A binder for the DapH/DapD/GlmU-related protein of Streptococcus pneumoniae faces a chemically mixed site. Aromatic and aliphatic side chains project from strands, while neighbouring loops present charges and backbone groups that are costly to bury without partners.

Target sequence: MTIQHHVTLGIKNDDRIIIGENCFIGAYAFILGNVKIGANSKIGAGTIVLHDVPDGSTVVNPVELKALASEANVQ

Starting minibinder, 76 residues: SNPSSSGGMTAADALLNAIAYVKMVKKKYKKKAKDIKKVINRLRRLLRKLEKTGDEDGAMSDGGNALLDLVDVMNN

A model of the two together, with the target as the first chain:
């Protein structure tokens, strides 16, 4: 499991954050609330995760840092 | 496009990203727009504070709390 720098894990009340095996969490991501991230998932940098992520998912917020930068980040 | 630069995201970029995300949520949840706008304004204040202080750890923590408040608004 890889968690890059400035990842924020936040909960309230009886929330639990569960991160499965072999996940990659990009820098400055927010993982908040009652969330389970399935095994073998990739969370892109700066992504805001507020609900469960199935196993083997790639999650990115389509957020406009720059439209051109988004295309440049295709991996 | 400069993929060879290791210049990554910053806390300022993350807060800008969060503001854009919450604006999108506001468009979807018109009945809750007033409460959602409070989250946007808080994130904007955090961005200004970050630009003055350089406190990235604080900005991420406070940004997370603001986004947790959004979760509460959406669930109620």
């Amino acid at each position: 499991m890889t968690i890059q720098h400035h990842v924020t894990l936040g909960i309230k009340n009886d929330d639990r954050i569960i991160i499965g095996e072999n996940c990659f969490i990009g820098a400055y991501a927010f993982i908040l609330g009652n969330v389970k991230i399935g095994a073998n998932s990739k969370i892109g940098a700066g992504t805001i995760v507020l609900h469960d992520v199935p196993d083997g998912s790639t999650v990115v917020n389509p957020v406009e840092l720059k439209a051109l930068a988004s295309e440049a980040n295709v991996q | 496009s400069n993929p060879s630069s290791s210049g990554g995201m910053t806390a300022a970029d993350a807060l800008l990203n969060a503001i854009a995300y919450v604006k999108m949520v506001k468009k979807k949840y018109k009945k809750k727009a007033k409460d959602i706008k409070k989250v946007i304004n808080r994130l904007r204040r955090l961005l200004r504070k970050l630009e003055k202080t350089g406190d990235e750890d604080g900005a991420m923590s406070d940004g997370g709390n603001a986004l947790l408040d959004l979760v509460d608004v959406m669930n109620n």

Every structure and binding outcome here comes from prediction, and none from measurement. Each design is made from the best so far, called the reference, and compared with it. Residues belong to the binder unless marked as the target's.

## Design 1

With M9->Q, A11->E and N17->S, predicted affinity falls sharply. In the reference, loop residue M9 lies against target Y28, A45 and G46. On helix 1, A11 also meets target Y28, and N17 hydrogen-bonds to the backbone of target G46. The mutant cannot be placed reliably, perhaps because nonpolar contacts turn polar and serine has less reach.

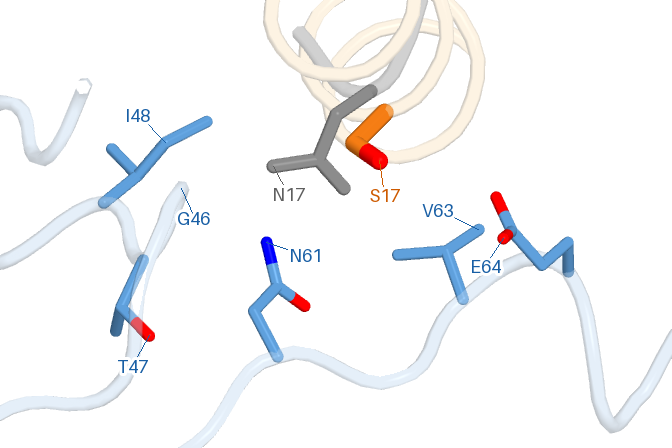
N17->S near target G46 and N61, with the old side chain gray, the new one orange and target residues blue. Here and below, any dashes link polar atoms that lie close in one sampled model; only those that persist from model to model count as bonds in the text.

## Design 2

The combination A11->E, Y21->Q and G63->Y is far inferior by the score. It removes the helix 1 ring that covers target I48 and L50, and adds bulk where helix 3 grazes target F30. Lost packing and crowding are both plausible, but no dependable pose distinguishes them.

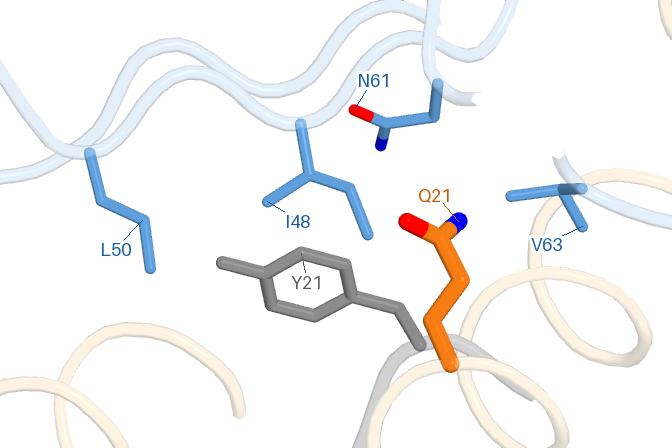
Y21->Q, laid onto the earlier pose, beside target I48 and L50.

## Design 3

Computed binding goes down with A20->M, Y21->L and L68->K. Position 20 makes no lasting contact either way, and L21 keeps target I48 and L50 while adding target L65 in a shifted pose. On helix 3, L68 spans target G10, I11, K12 and L32, whereas lysine retains only the like-charged target K12, a likely source of the loss.

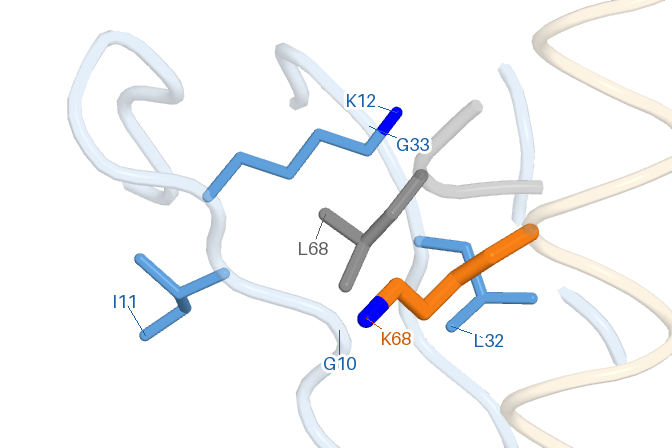
L68->K beside target G10, I11, K12 and L32.

## Design 4

Together, D57->T, G64->V and L67->I are predicted to be very harmful. Along helix 3 of the reference, D57 hydrogen-bonds to target H6, G64 skims target T8, F30 and L32, and L67 rests on target F30, L32 and I48. The new pose is uncertain, but three beta-branched residues could strain this helix and its close fit.

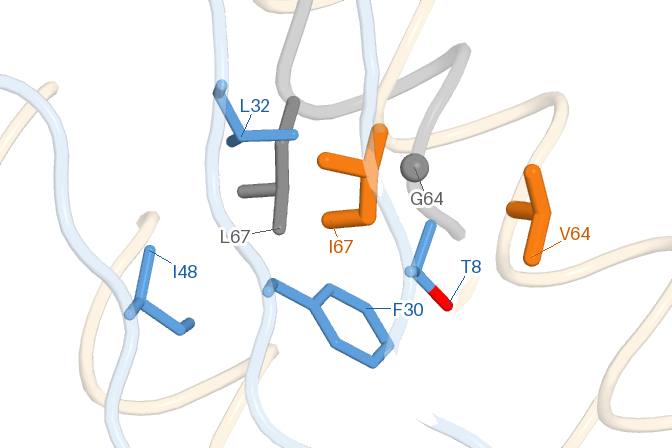
L67->I and G64->V with target T8, F30, L32 and I48.

## Design 5

S1->F, A11->L and M60->R make predicted affinity fall steeply. The terminal S1 has no regular partner, but A11 and helix 3 residue M60 both touch target Y28, and M60 also meets target H6 and F30. No convincing complex emerges; added bulk or charge may fit poorly among these rings.

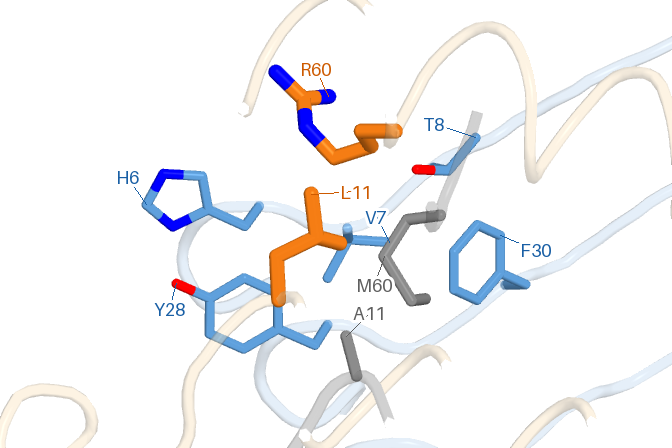
M60->R and A11->L with target H6, Y28 and F30.

## Design 6

With P3->A, S4->L and V71->K, predicted affinity rises, and this design becomes the reference. Loop positions 3 and 4 lack steady contacts before and after. On helix 3, K71 preserves valine's packing against target L50 and adds hydrogen bonds to the backbone of target L32 and L50. Lysine's hydrocarbon stem and terminal amine plausibly suit both roles, although the pose shifts and no mutation is tested alone.

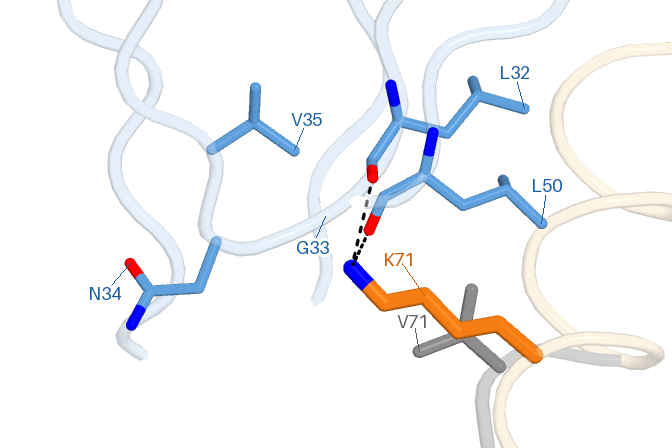
V71->K beside target L32 and L50.

## Design 7

Introducing N2->Y, M9->N and A18->I gives a design far inferior by the score. Position 2 stays free, while N9 gives up methionine's contacts with target Y28, A45 and G46. On helix 1, I18 presses on target F30 and I48, where alanine only brushed the latter. The pose shifts and L67 loses target F30, suggesting that new packing displaces old.

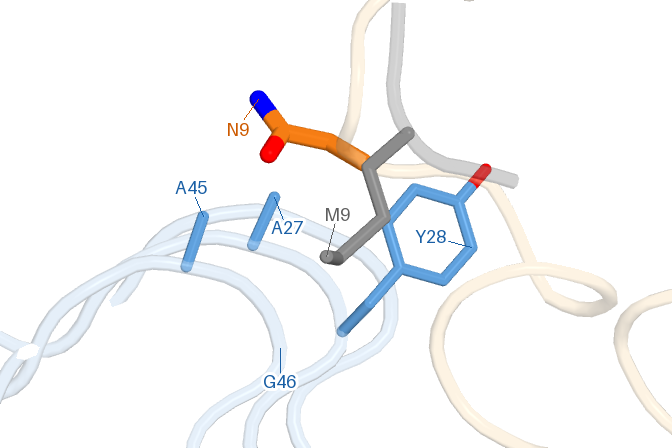
M9->N near target Y28, A45 and G46.

## Design 8

Computed binding goes far down with A11->T, A14->L and L67->M. Both helix 1 alanines sit against target Y28, so larger residues may not fit, and L67's packing is altered too. Without a reliable pose, the cause remains open.

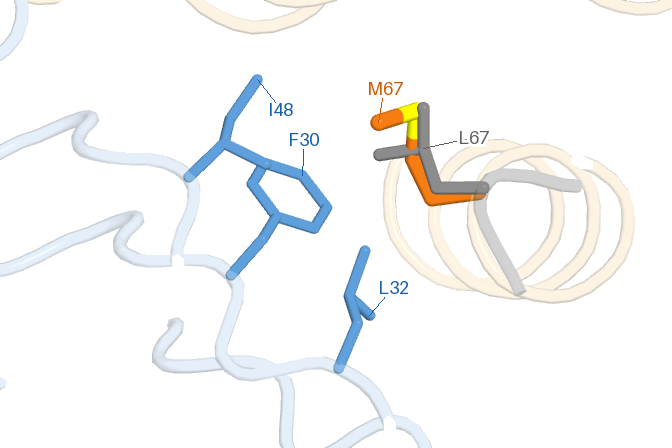
L67->M with target F30, L32 and I48.

## Design 9

E56->Q, M60->Q and K71->R, all on helix 3, are jointly predicted to be harmful. Q56 retains the hydrogen bond to target Y28, and Q60 keeps methionine's packing partners while adding hydrogen bonds to target T8 and the backbone of target H6 and Y28. R71 exchanges lysine's packing and backbone bonds for a salt bridge with target D15. The new polar contacts may not repay that loss and the cost of shedding water.

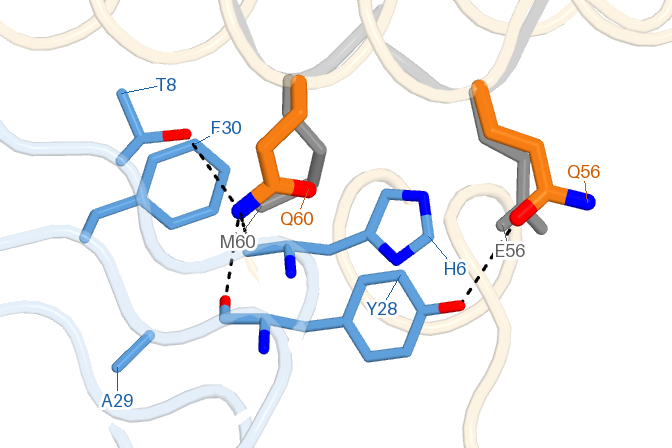
M60->Q and E56->Q with target H6, T8, Y28 and F30.

## Design 10

D13->Y, Y21->F and D57->N leave predicted affinity about level, and the reference stays. Position 13, on helix 1, still only grazes target L68. F21 loses target P62 but holds target I48 and L50, N57 keeps the hydrogen bond to target H6, and N17 gains target N61. The hydroxyl at 21 and the charge at 57 thus appear dispensable.

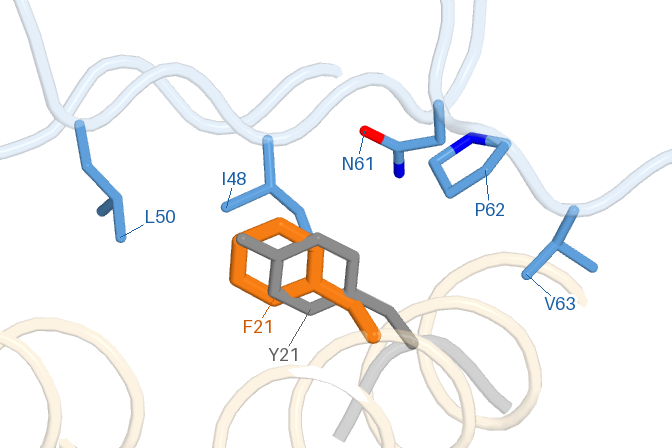
Y21->F beside target I48, L50 and P62.

## Design 11

Predicted affinity falls greatly after T10->M, E56->H and L67->F. Loop residue T10 scarcely reaches target Y28, whereas E56 hydrogen-bonds to it. The mutant's placement is unresolved; histidine may miss that bond, and a rigid ring may not fit leucine's place.

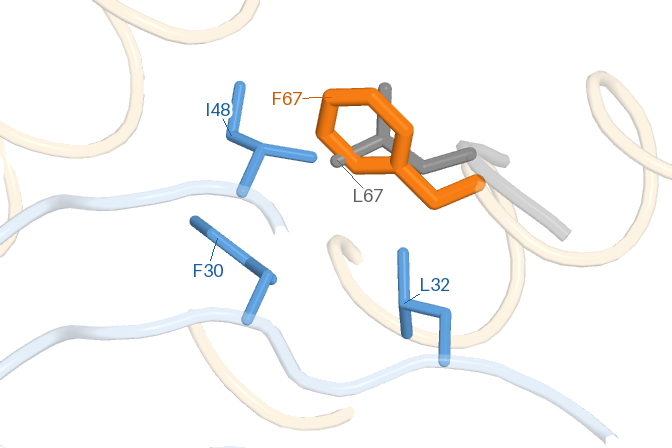
L67->F among target F30, L32 and I48.

## Design 12

The design carrying I19->L, Y21->V and E56->R is inferior by the score. As the pose shifts, helix 1 position 19 loses target E71, and V21 keeps target I48 but trades target L50 and P62 for target L65. R56 forfeits the hydrogen bond to target Y28. Any of these losses could contribute.

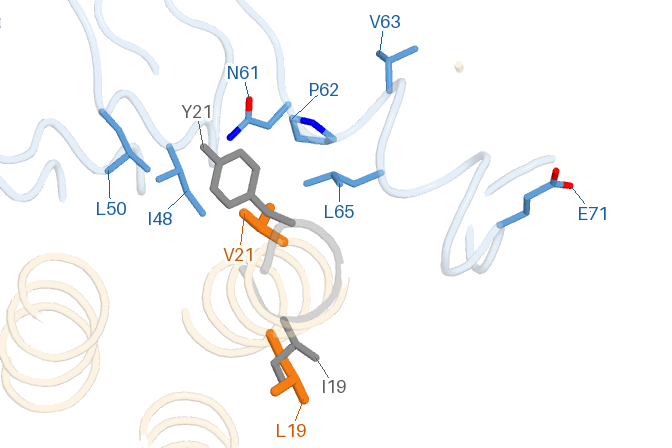
Y21->V and I19->L with target I48, L50, L65 and E71.

## Design 13

With G64->A, K71->Y and D72->N, computed binding goes down. A64 gains packing against target F30, but Y71 loses the backbone hydrogen bonds and merely brushes target L50, while N72 loses the salt bridge to target K12. These polar losses on helix 3 probably outweigh any benefit of the added methyl group.

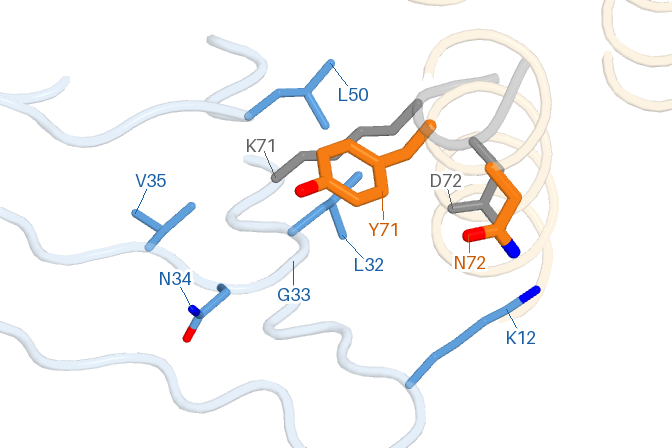
K71->Y and D72->N near target K12, L32 and L50.

## Design 14

The set T10->I, E56->K and M60->I is predicted to be severely harmful. All three positions border target Y28 in the reference, and the mutant has no trustworthy pose. Lysine cannot accept a hydrogen bond as glutamate does, and isoleucine may lack the flexibility that lets methionine settle among rings.

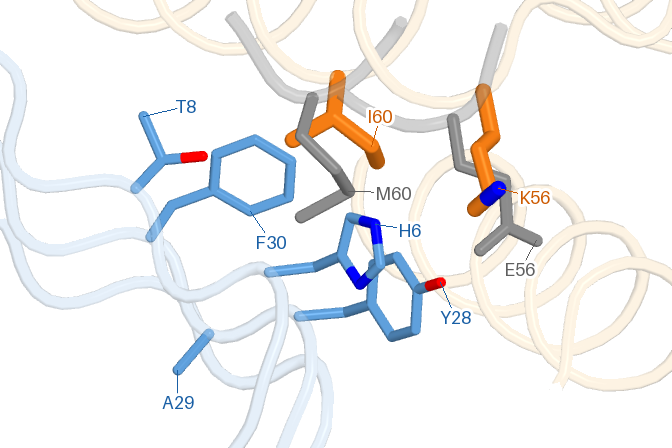
M60->I and E56->K with target H6, Y28 and F30.

## Design 15

A11->L, L16->Y and A18->N send computed binding far down. In the reference, these helix 1 residues respectively meet target Y28, meet target L68 and skim target I48. No clear binding mode remains, possibly because of crowding or an amide facing nonpolar surface.

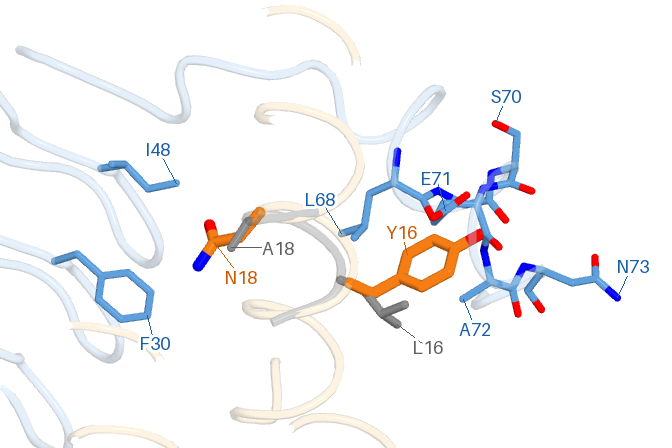
A18->N and L16->Y, laid onto the earlier pose, with target F30, I48 and L68.

## Design 16

The combination A20->L, K27->R and V73->I is superior by the score and becomes the reference. On helix 1, L20 lies against target L68, where alanine met target A67. Positions 27 and 73 have no persistent target contact in either form. Better nonpolar packing on the target helix is a reasonable inference, though not isolated, and size alone seems insufficient, since M20 found no partner in design 3.

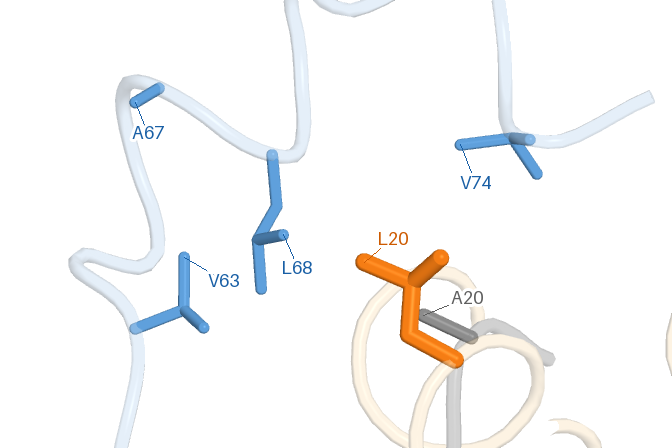
A20->L beside target A67 and L68.

## Design 17

K28->E, E51->K and N76->Q are predicted to be harmless but bring no gain, and are not kept. These positions, on helix 1, helix 2 and the terminus, engage the target neither before nor after. A backbone hydrogen bond appears between L4 and target A45 without evident benefit.

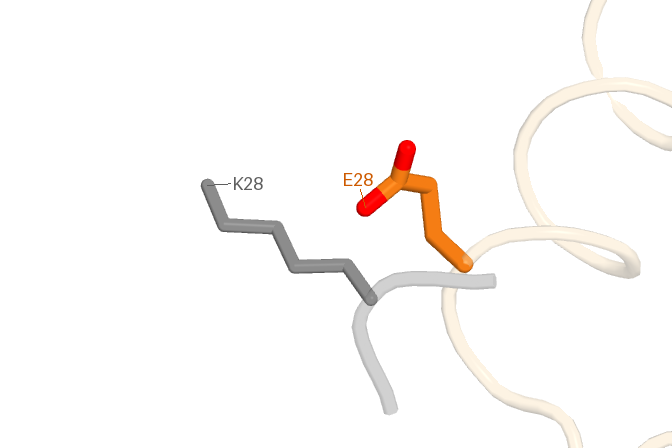
K28->E, with no target residue close enough to draw.

## Design 18

Predicted affinity falls with K23->V, R44->L and L67->M. The first two positions, on helices 1 and 2, remain without target partners. M67 keeps target L32 and I48 but loses target F30, which may explain the decline despite a new salt bridge from R27 to target E71.

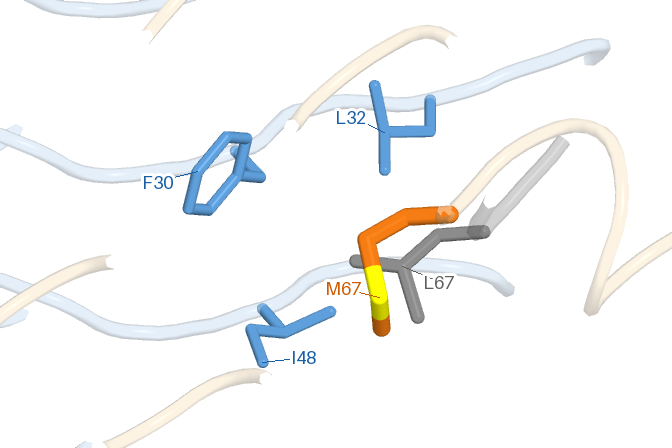
L67->M beside target F30, L32 and I48.

## Design 19

After A3->F, S6->N and L16->K, computed binding is essentially unchanged, and the reference stays. F3 replaces alanine's contact with target V60 by packing against target F24, K42, I43, G44 and T58. Loop position 6 remains marginal, and position 16 has no steady contact in this reference or the mutant. The contacts do not explain why the broader packing brings no gain.

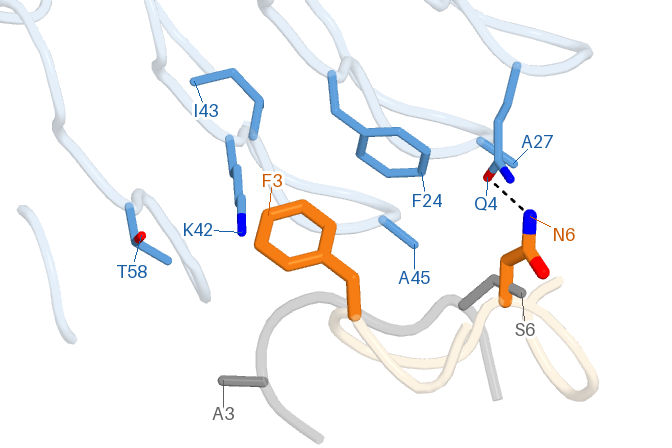
A3->F and S6->N near target F24, A27, K42 and T58, with the old binder laid onto the new pose.

## What the predictions favor

The best design overall is design 16, far superior by the score to the start. It carries P3->A, S4->L, A20->L, K27->R, V71->K and V73->I.

Final sequence: SNALSSGGMTAADALLNAILYVKMVKRKYKKKAKDIKKVINRLRRLLRKLEKTGDEDGAMSDGGNALLDLKDIMNN

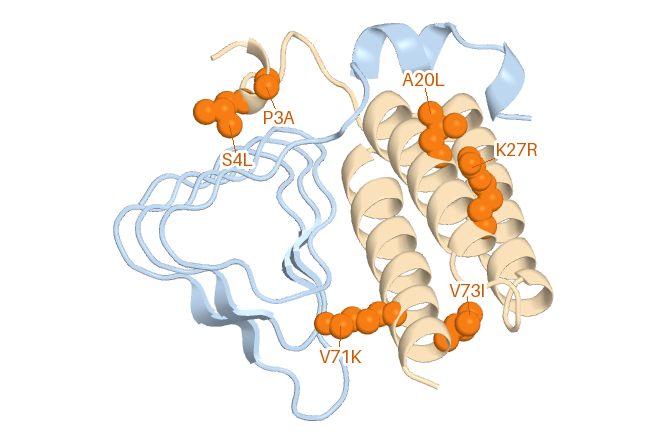
The final complex, with the target pale blue, the binder pale orange and side chains that differ from the start as orange spheres.

Because mutations come in groups, preferences at single positions are inferences. The predictions favor a nonpolar centre: methionines at 9 and 60 and small alanines at 11 and 14 around target Y28, leucines at 67 and 68 around target L32, an aromatic ring at 21 over target I48 and L50, and leucine at 20 against target L68.

Around this centre they favor matched polar groups: N17 and K71 bonding to the target backbone, hydrogen-bond partners at 56 and 57 for target Y28 and H6, and aspartates at 69 and 72 beside target K12. They disfavor designs that enlarge A11, make positions 9, 60 or 68 polar, put a positive charge at 56, or replace L67 or K71, even with a similar side chain.